Q: The target is a GNAT superfamily N-acetyltransferase from Actinomycetes: MTCRLIAETELSDGQDAQLRRLLAKAFPDRAEHFRRQSWWLARPQWRLILSDDGVPVAHLGIERRRVGVGDDDVYVAGIGHVCTDPAYRGRGLGLELMKHLHAVLPAPYGLLTCSPAVQGFYQAAGWAEVAPGVTMTNVYTGETIESFTHPAMVLGDNFPSGRPIDIRGLPW

The starting minibinder is: MLAERVYIKITPSKKHFKLVKKIEKEIVKRYKKDKNVKVFIFKNLEKIKGETFLVITVQTKEKD

Folding the sequences together gives this model.
Amino acid sequence: MTCRLIAETELSDGQDAQLRRLLAKAFPDRAEHFRRQSWWLARPQWRLILSDDGVPVAHLGIERRRVGVGDDDVYVAGIGHVCTDPAYRGRGLGLELMKHLHAVLPAPYGLLTCSPAVQGFYQAAGWAEVAPGVTMTNVYTGETIESFTHPAMVLGDNFPSGRPIDIRGLPW
Amino acid sequence: MLAERVYIKITPSKKHFKLVKKIEKEIVKRYKKDKNVKVFIFKNLEKIKGETFLVITVQTKEKD
Repeated sequence: MTCRLIAETELSDGQDAQLRRLLAKAFPDRAEHFRRQSWWLARPQWRLILSDDGVPVAHLGIERRRVGVGDDDVYVAGIGHVCTDPAYRGRGLGLELMKHLHAVLPAPYGLLTCSPAVQGFYQAAGWAEVAPGVTMTNVYTGETIESFTHPAMVLGDNFPSGRPIDIRGLPW
Repeated sequence: MLAERVYIKITPSKKHFKLVKKIEKEIVKRYKKDKNVKVFIFKNLEKIKGETFLVITVQTKEKD
């Protein structure tokens, strides 16, 4: 298996098509969308892709942002679109992908939100819950929404816990 | 390569929403005229001196 960090502008049309197929399999309730577009709300700046013989089998997207943490501005790598091919379940590919992410993280902290159902996976990968949720903003209207159904998880030391987090944009 | 960055002050309203959509369409139309480049558009918020801006970042890559 090979793992590659690819800038969004360097992603070929063929690579994008492979990612659309992977994401459609991994997120069946959004499969029609992912067949047309390899990202949902916030476009990644990088893709981290784990491939088996040139075929993507695990993926995540990275977008750097300055987010609000209490009254502070904090530079983070926002992480989203995390998935593995359902046919490869039980092989530890998600944890392998997270090890590669840690090695190439383009900011002092990784930040993501996840459902409680998968929080244990991220904890096993070295992430820690830092808030019960985040404030999000629709980038088109400027309207904000607080969400407390998806805990905020951080990779990196010394991130302050228990402070309100404003991701200043759409979720990853 | 970075081609341009557009800063739009956030003022929540339906009028603001329509303005943002119009500006994004005009950016896309401008860069679509160059058939030799592929265009990538990123949108994020930035807080500058207490004001919140939508930042539209346009990057281009020469086609194969």

A: Every structure and outcome here is a computed prediction; none comes from a binding measurement.

Q: The first mutant swaps asparagine 44 to lysine and lysine 61 to arginine. Asn44 grazes the target's Glu63, while Lys61 forms a salt bridge with its Glu10. How's binding affected?

A: Positively, the prediction says. Lys44 hydrogen-bonds to the target's backbone at Arg64, and Arg61 does so at Thr9 and Leu11 while resting against Glu10. These bonds may help, though neither swap can be credited alone. Both enter the parent sequence, on which further mutants build.

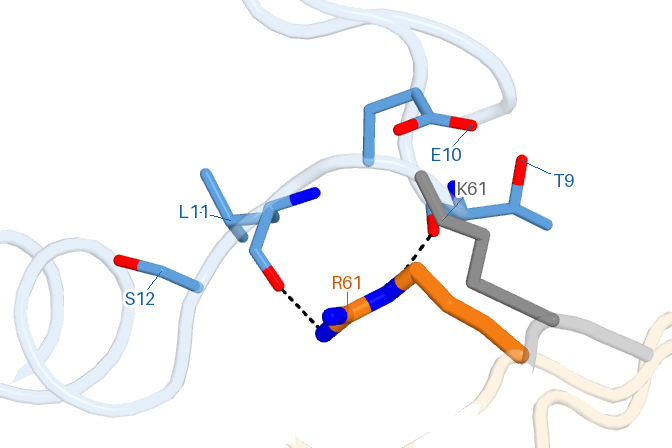
Lysine 61 to arginine near target Thr9, Glu10, Leu11 and Ser12, with the old side chain gray, the new orange and target residues blue. Only one of the repeated predictions is pictured each time, with dashes for its possible hydrogen bonds; a bond that most other predictions lack is treated as absent in the text.

Q: Lys21 lies against the target's Tyr140. Does swapping lysine 21 to tyrosine compromise binding relative to the parent sequence?

A: Yes, predicted binding suffers. Tyr21 finds no lasting contact, and the binder's Val20 also leaves Tyr140. The ring may fit less readily than a flexible lysine.

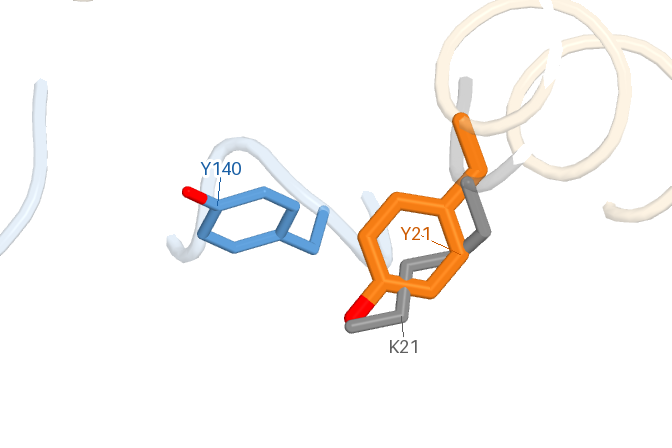
Lysine 21 to tyrosine beside target Tyr140.

Q: Lys38 forms a salt bridge with target Asp13 and hydrogen-bonds to the Leu11 backbone. With lysine 38 to leucine, would the complex be more or less stable?

A: Far less stable, as modelled, with no reliable placement of the binder. Leucine can make neither polar interaction, which probably removes an anchor.

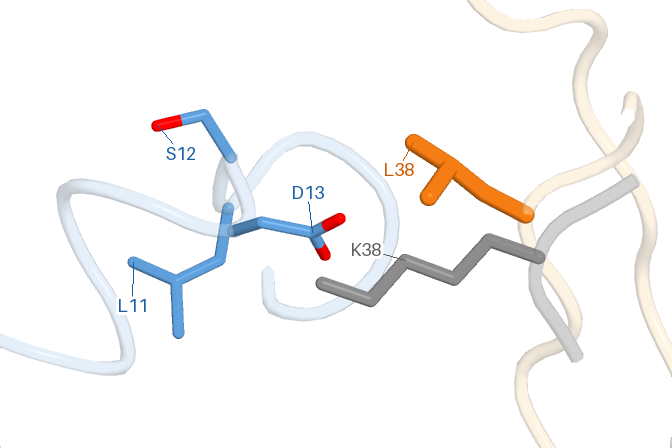
Lysine 38 to leucine, overlaid on the parent's pose, near target Leu11, Ser12 and Asp13.

Q: Leu54 sits against target Val139. Could swapping leucine 54 to valine cost the binder some grip?

A: No, the predicted grip tightens. Val54 only brushes Val139, but the binder's Phe17 now reaches Val139 and Gly142, although some other contacts lapse. A smaller strand residue may let that target loop settle against the helix. The parent sequence keeps this swap.

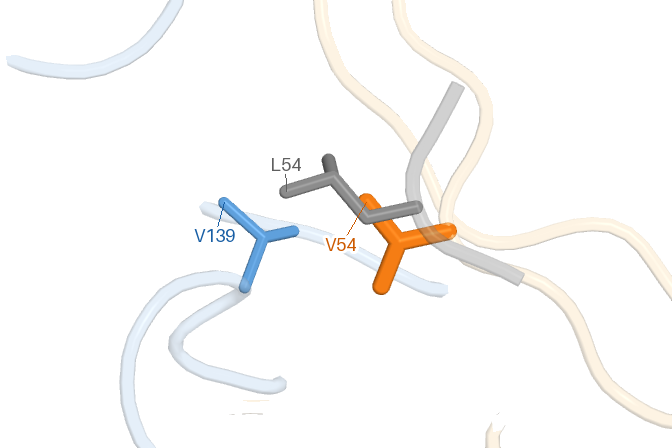
Leucine 54 to valine beside target Val139.

Q: Lys43 touches target Val139 and hydrogen-bonds to Tyr140. How's binding affected by swapping lysine 43 to proline?

A: Favorably, in the model. Pro43 retains only the Val139 contact, and the binder's Leu45 loses a backbone hydrogen bond to target Arg168. The contacts don't explain the gain; perhaps proline stiffens a useful conformation. It joins the parent sequence.

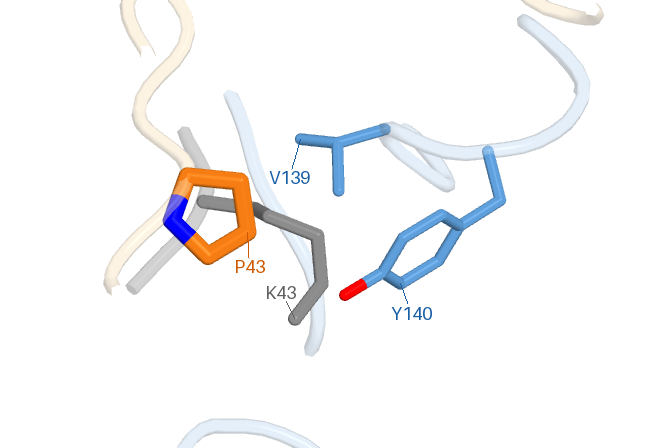
Lysine 43 to proline near target Val139 and Tyr140.

Q: Lys21 still leans on target Tyr140. Does lysine 21 to tyrosine compromise binding in this updated parent sequence?

A: Yes, it's predicted to do so severely. No dependable bound arrangement emerges, so there are no new contacts to interpret.

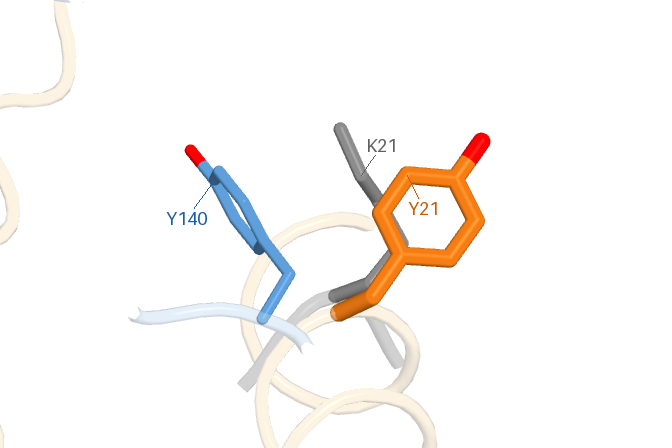
Lysine 21 to tyrosine, overlaid on the parent's pose, beside target Tyr140.

Q: Leu45, on the second strand, nestles against target Thr137 and Arg168. Would leucine 45 to glutamate make the complex more or less stable?

A: Much less stable, by prediction. Glu45 touches Arg168 without forming a salt bridge and loses Thr137. This spot seems to prefer nonpolar packing to an opposite charge.

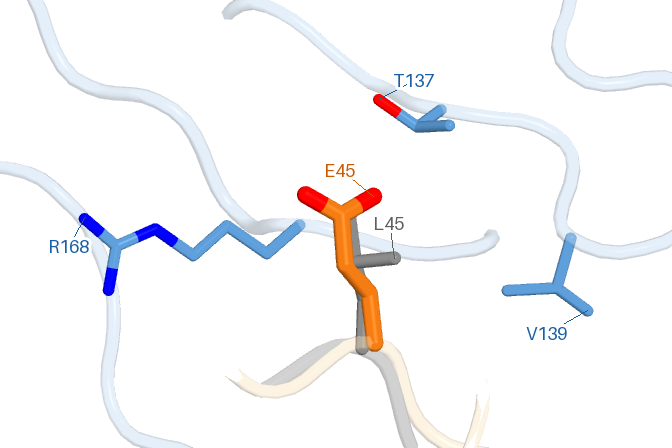
Leucine 45 to glutamate among target Thr137, Val139 and Arg168.

Q: Phe17, in the helix, meets target Val139, Thr141 and Gly142. Could phenylalanine 17 to isoleucine loosen the grip?

A: Yes, the computed grip loosens sharply. Ile17 reaches only Thr141, suggesting that spanning this loop takes a broad ring.

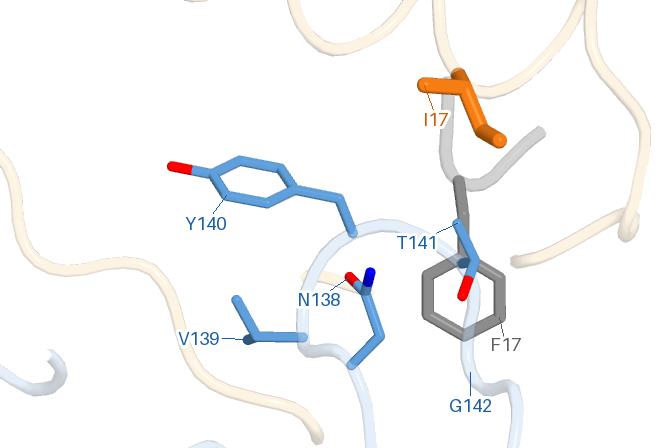
Phenylalanine 17 to isoleucine along target residues Asn138 to Gly142.

Q: Its neighbor His16 has no stable contact with the target. How does histidine 16 to asparagine affect binding?

A: Very negatively, the model indicates. Asn16 has no stable partner either, so the contacts leave this unexplained.

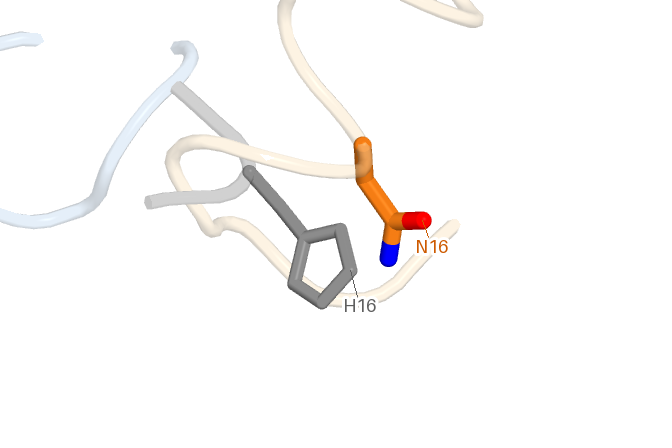
Histidine 16 to asparagine, with no target residue close enough to draw.

Q: Leu2, on the first strand, also lacks a regular target partner. Does leucine 2 to isoleucine compromise binding?

A: No, it's expected to roughly match the parent sequence, which stays unchanged. Ile2 is equally uninvolved, probably making this conservative swap harmless.

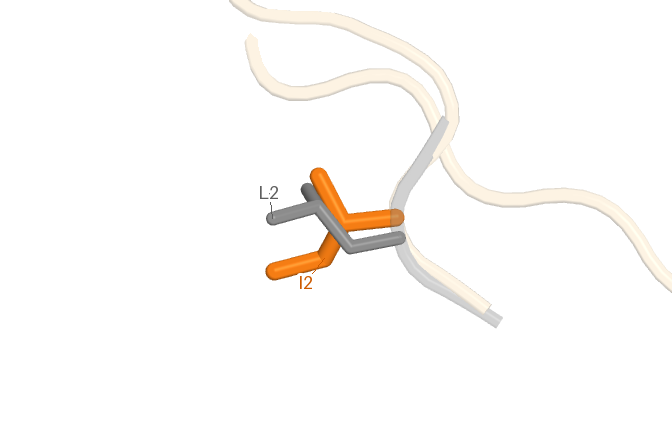
Leucine 2 to isoleucine, with no target residue nearby.

Q: Arg61 now forms a salt bridge with target Asp13 alongside its backbone bonds to Thr9 and Leu11. Would arginine 61 to leucine leave the complex more or less stable?

A: Less stable, as computed. Leu61 merely grazes Thr9, and the binder's Asp64 loses contacts at target Ser12 and Asp13. Either the missing polar bonds or leucine's shape could be responsible.

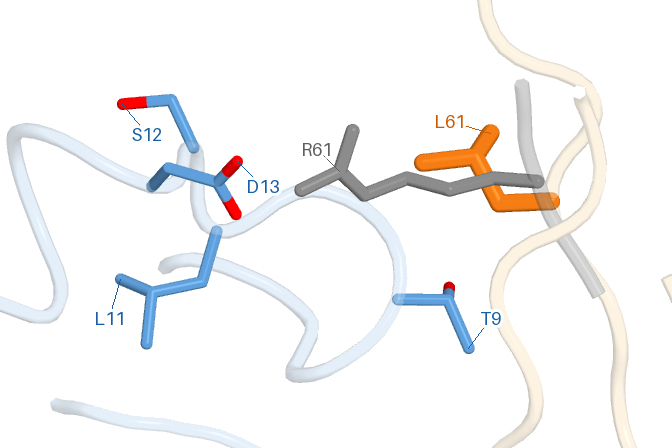
Arginine 61 to leucine near target Thr9, Leu11, Ser12 and Asp13.

Q: Pro12, in a binder loop, has no persistent target contact, while Lys21 touches target Tyr140. Could proline 12 to lysine plus lysine 21 to tyrosine cost some grip?

A: No, the predicted grip stays about the same. Tyr21 now rests on Tyr140, and Lys12 finds no steady partner. Since Tyr21 alone fares badly in this parent sequence, Lys12 appears to compensate, perhaps by freeing the loop. Neither swap is kept.

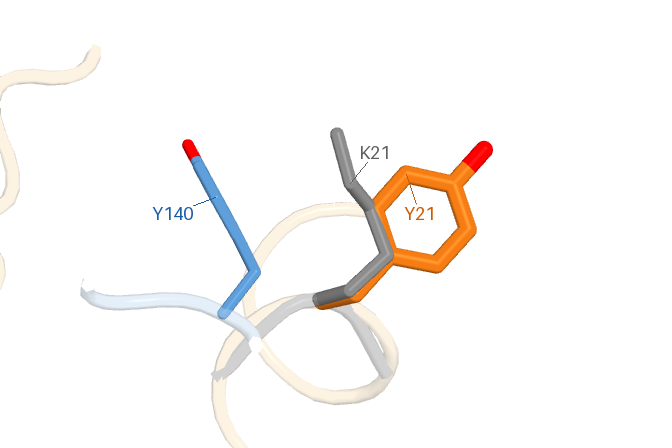
Lysine 21 to tyrosine in the double mutant, beside target Tyr140.

Q: With His16 lacking a target partner and Lys21 on target Tyr140, how's binding affected by combining histidine 16 to asparagine and lysine 21 to tyrosine?

A: Predicted binding falls steeply. The binder shifts, and neither new residue holds a target contact. That fits the harm each swap does separately.

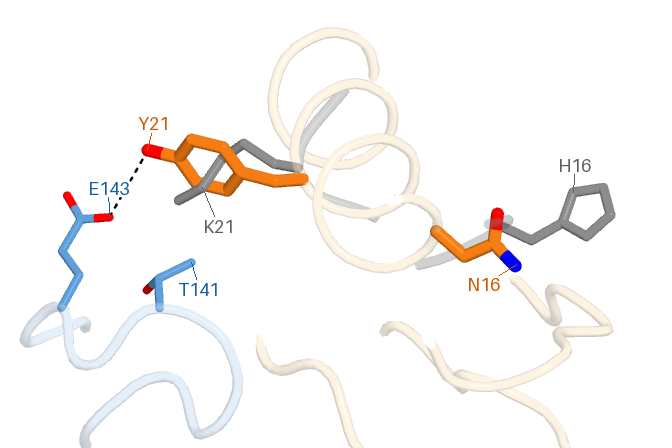
Histidine 16 to asparagine and lysine 21 to tyrosine near target Thr141 and Glu143, with the parent overlaid on the mutant's pose.

Q: Arg61 bonds to target Thr9, Leu11 and Asp13. Does arginine 61 to alanine compromise binding?

A: No, modelled binding is about equal. Ala61 sits against Thr9, and the binder's Leu45 regains its backbone bond to target Arg168. Arginine's bonds thus look dispensable, and leucine's trouble more likely lies in its branched bulk. The parent sequence retains Arg61.

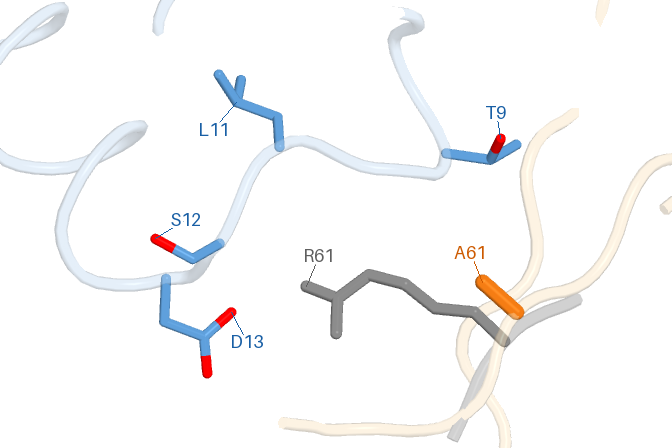
Arginine 61 to alanine near target Thr9, Leu11, Ser12 and Asp13.

Q: Phe42 presses against target Glu8, Arg43 and Gln45. If phenylalanine 42 to tyrosine went in, would the complex be more or less stable?

A: About equally stable, by prediction. Tyr42 gives up Glu8 but touches target Pro44 and hydrogen-bonds to its backbone, apparently an even trade. Phe42 stays.

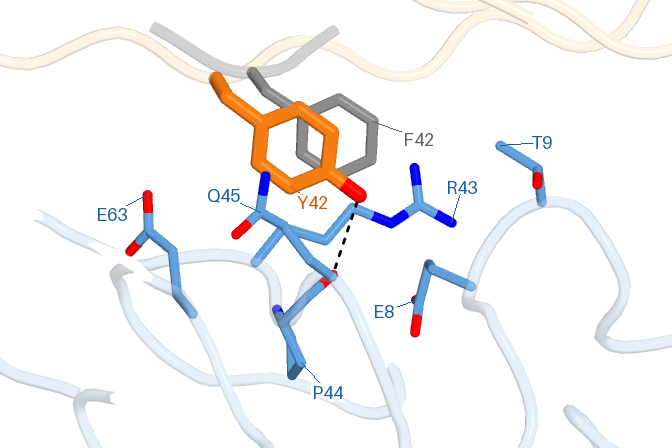
Phenylalanine 42 to tyrosine near target Glu8, Arg43, Pro44 and Gln45.

Q: Val20, in the helix, touches target Tyr140. Could valine 20 to leucine cost the binder some grip?

A: Yes, a great deal of its predicted grip. Leu20 reaches both Val139 and Tyr140, but the binder's Phe42 loses target Gln45. The extra bulk may disturb the fit elsewhere.

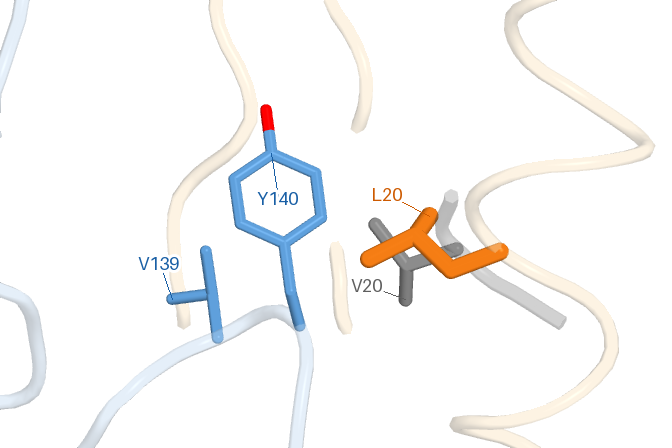
Valine 20 to leucine beside target Val139 and Tyr140.

Q: Which design comes out best overall?

A: The one combining lysine 43 to proline, asparagine 44 to lysine, leucine 54 to valine and lysine 61 to arginine. It's predicted to bind far better than the starting design: MLAERVYIKITPSKKHFKLVKKIEKEIVKRYKKDKNVKVFIFPKLEKIKGETFVVITVQTREKD

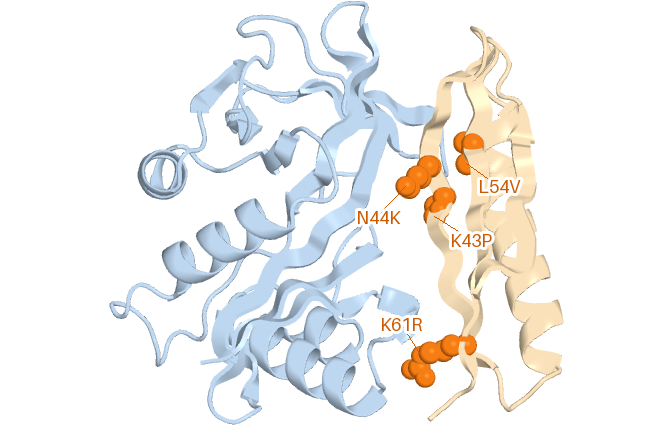
The final complex, with the target pale blue, the binder pale orange and the changed side chains as orange spheres.

Q: What does this target want from a binder?

A: Around the target's Val139 and Tyr140 loop, the predictions favor carefully sized side chains: aromatic Phe17, small Val20 and Val54, flexible Lys21, rigid Pro43 and nonpolar Leu45. Opposite target Asp13, they favor positively charged Lys38. Binder position 42 accepts phenylalanine or tyrosine, and 61 accepts arginine or alanine. The binder's Glu24, Phe40, Lys44 and Gln59 also make contacts, though none is tested alone.

The predictions argue against leucine at 20, 38 or 61, isoleucine at 17, glutamate at 45, and tyrosine at 21 unless Lys12 accompanies it. They also favor keeping His16, even though it has no steady hold on the target.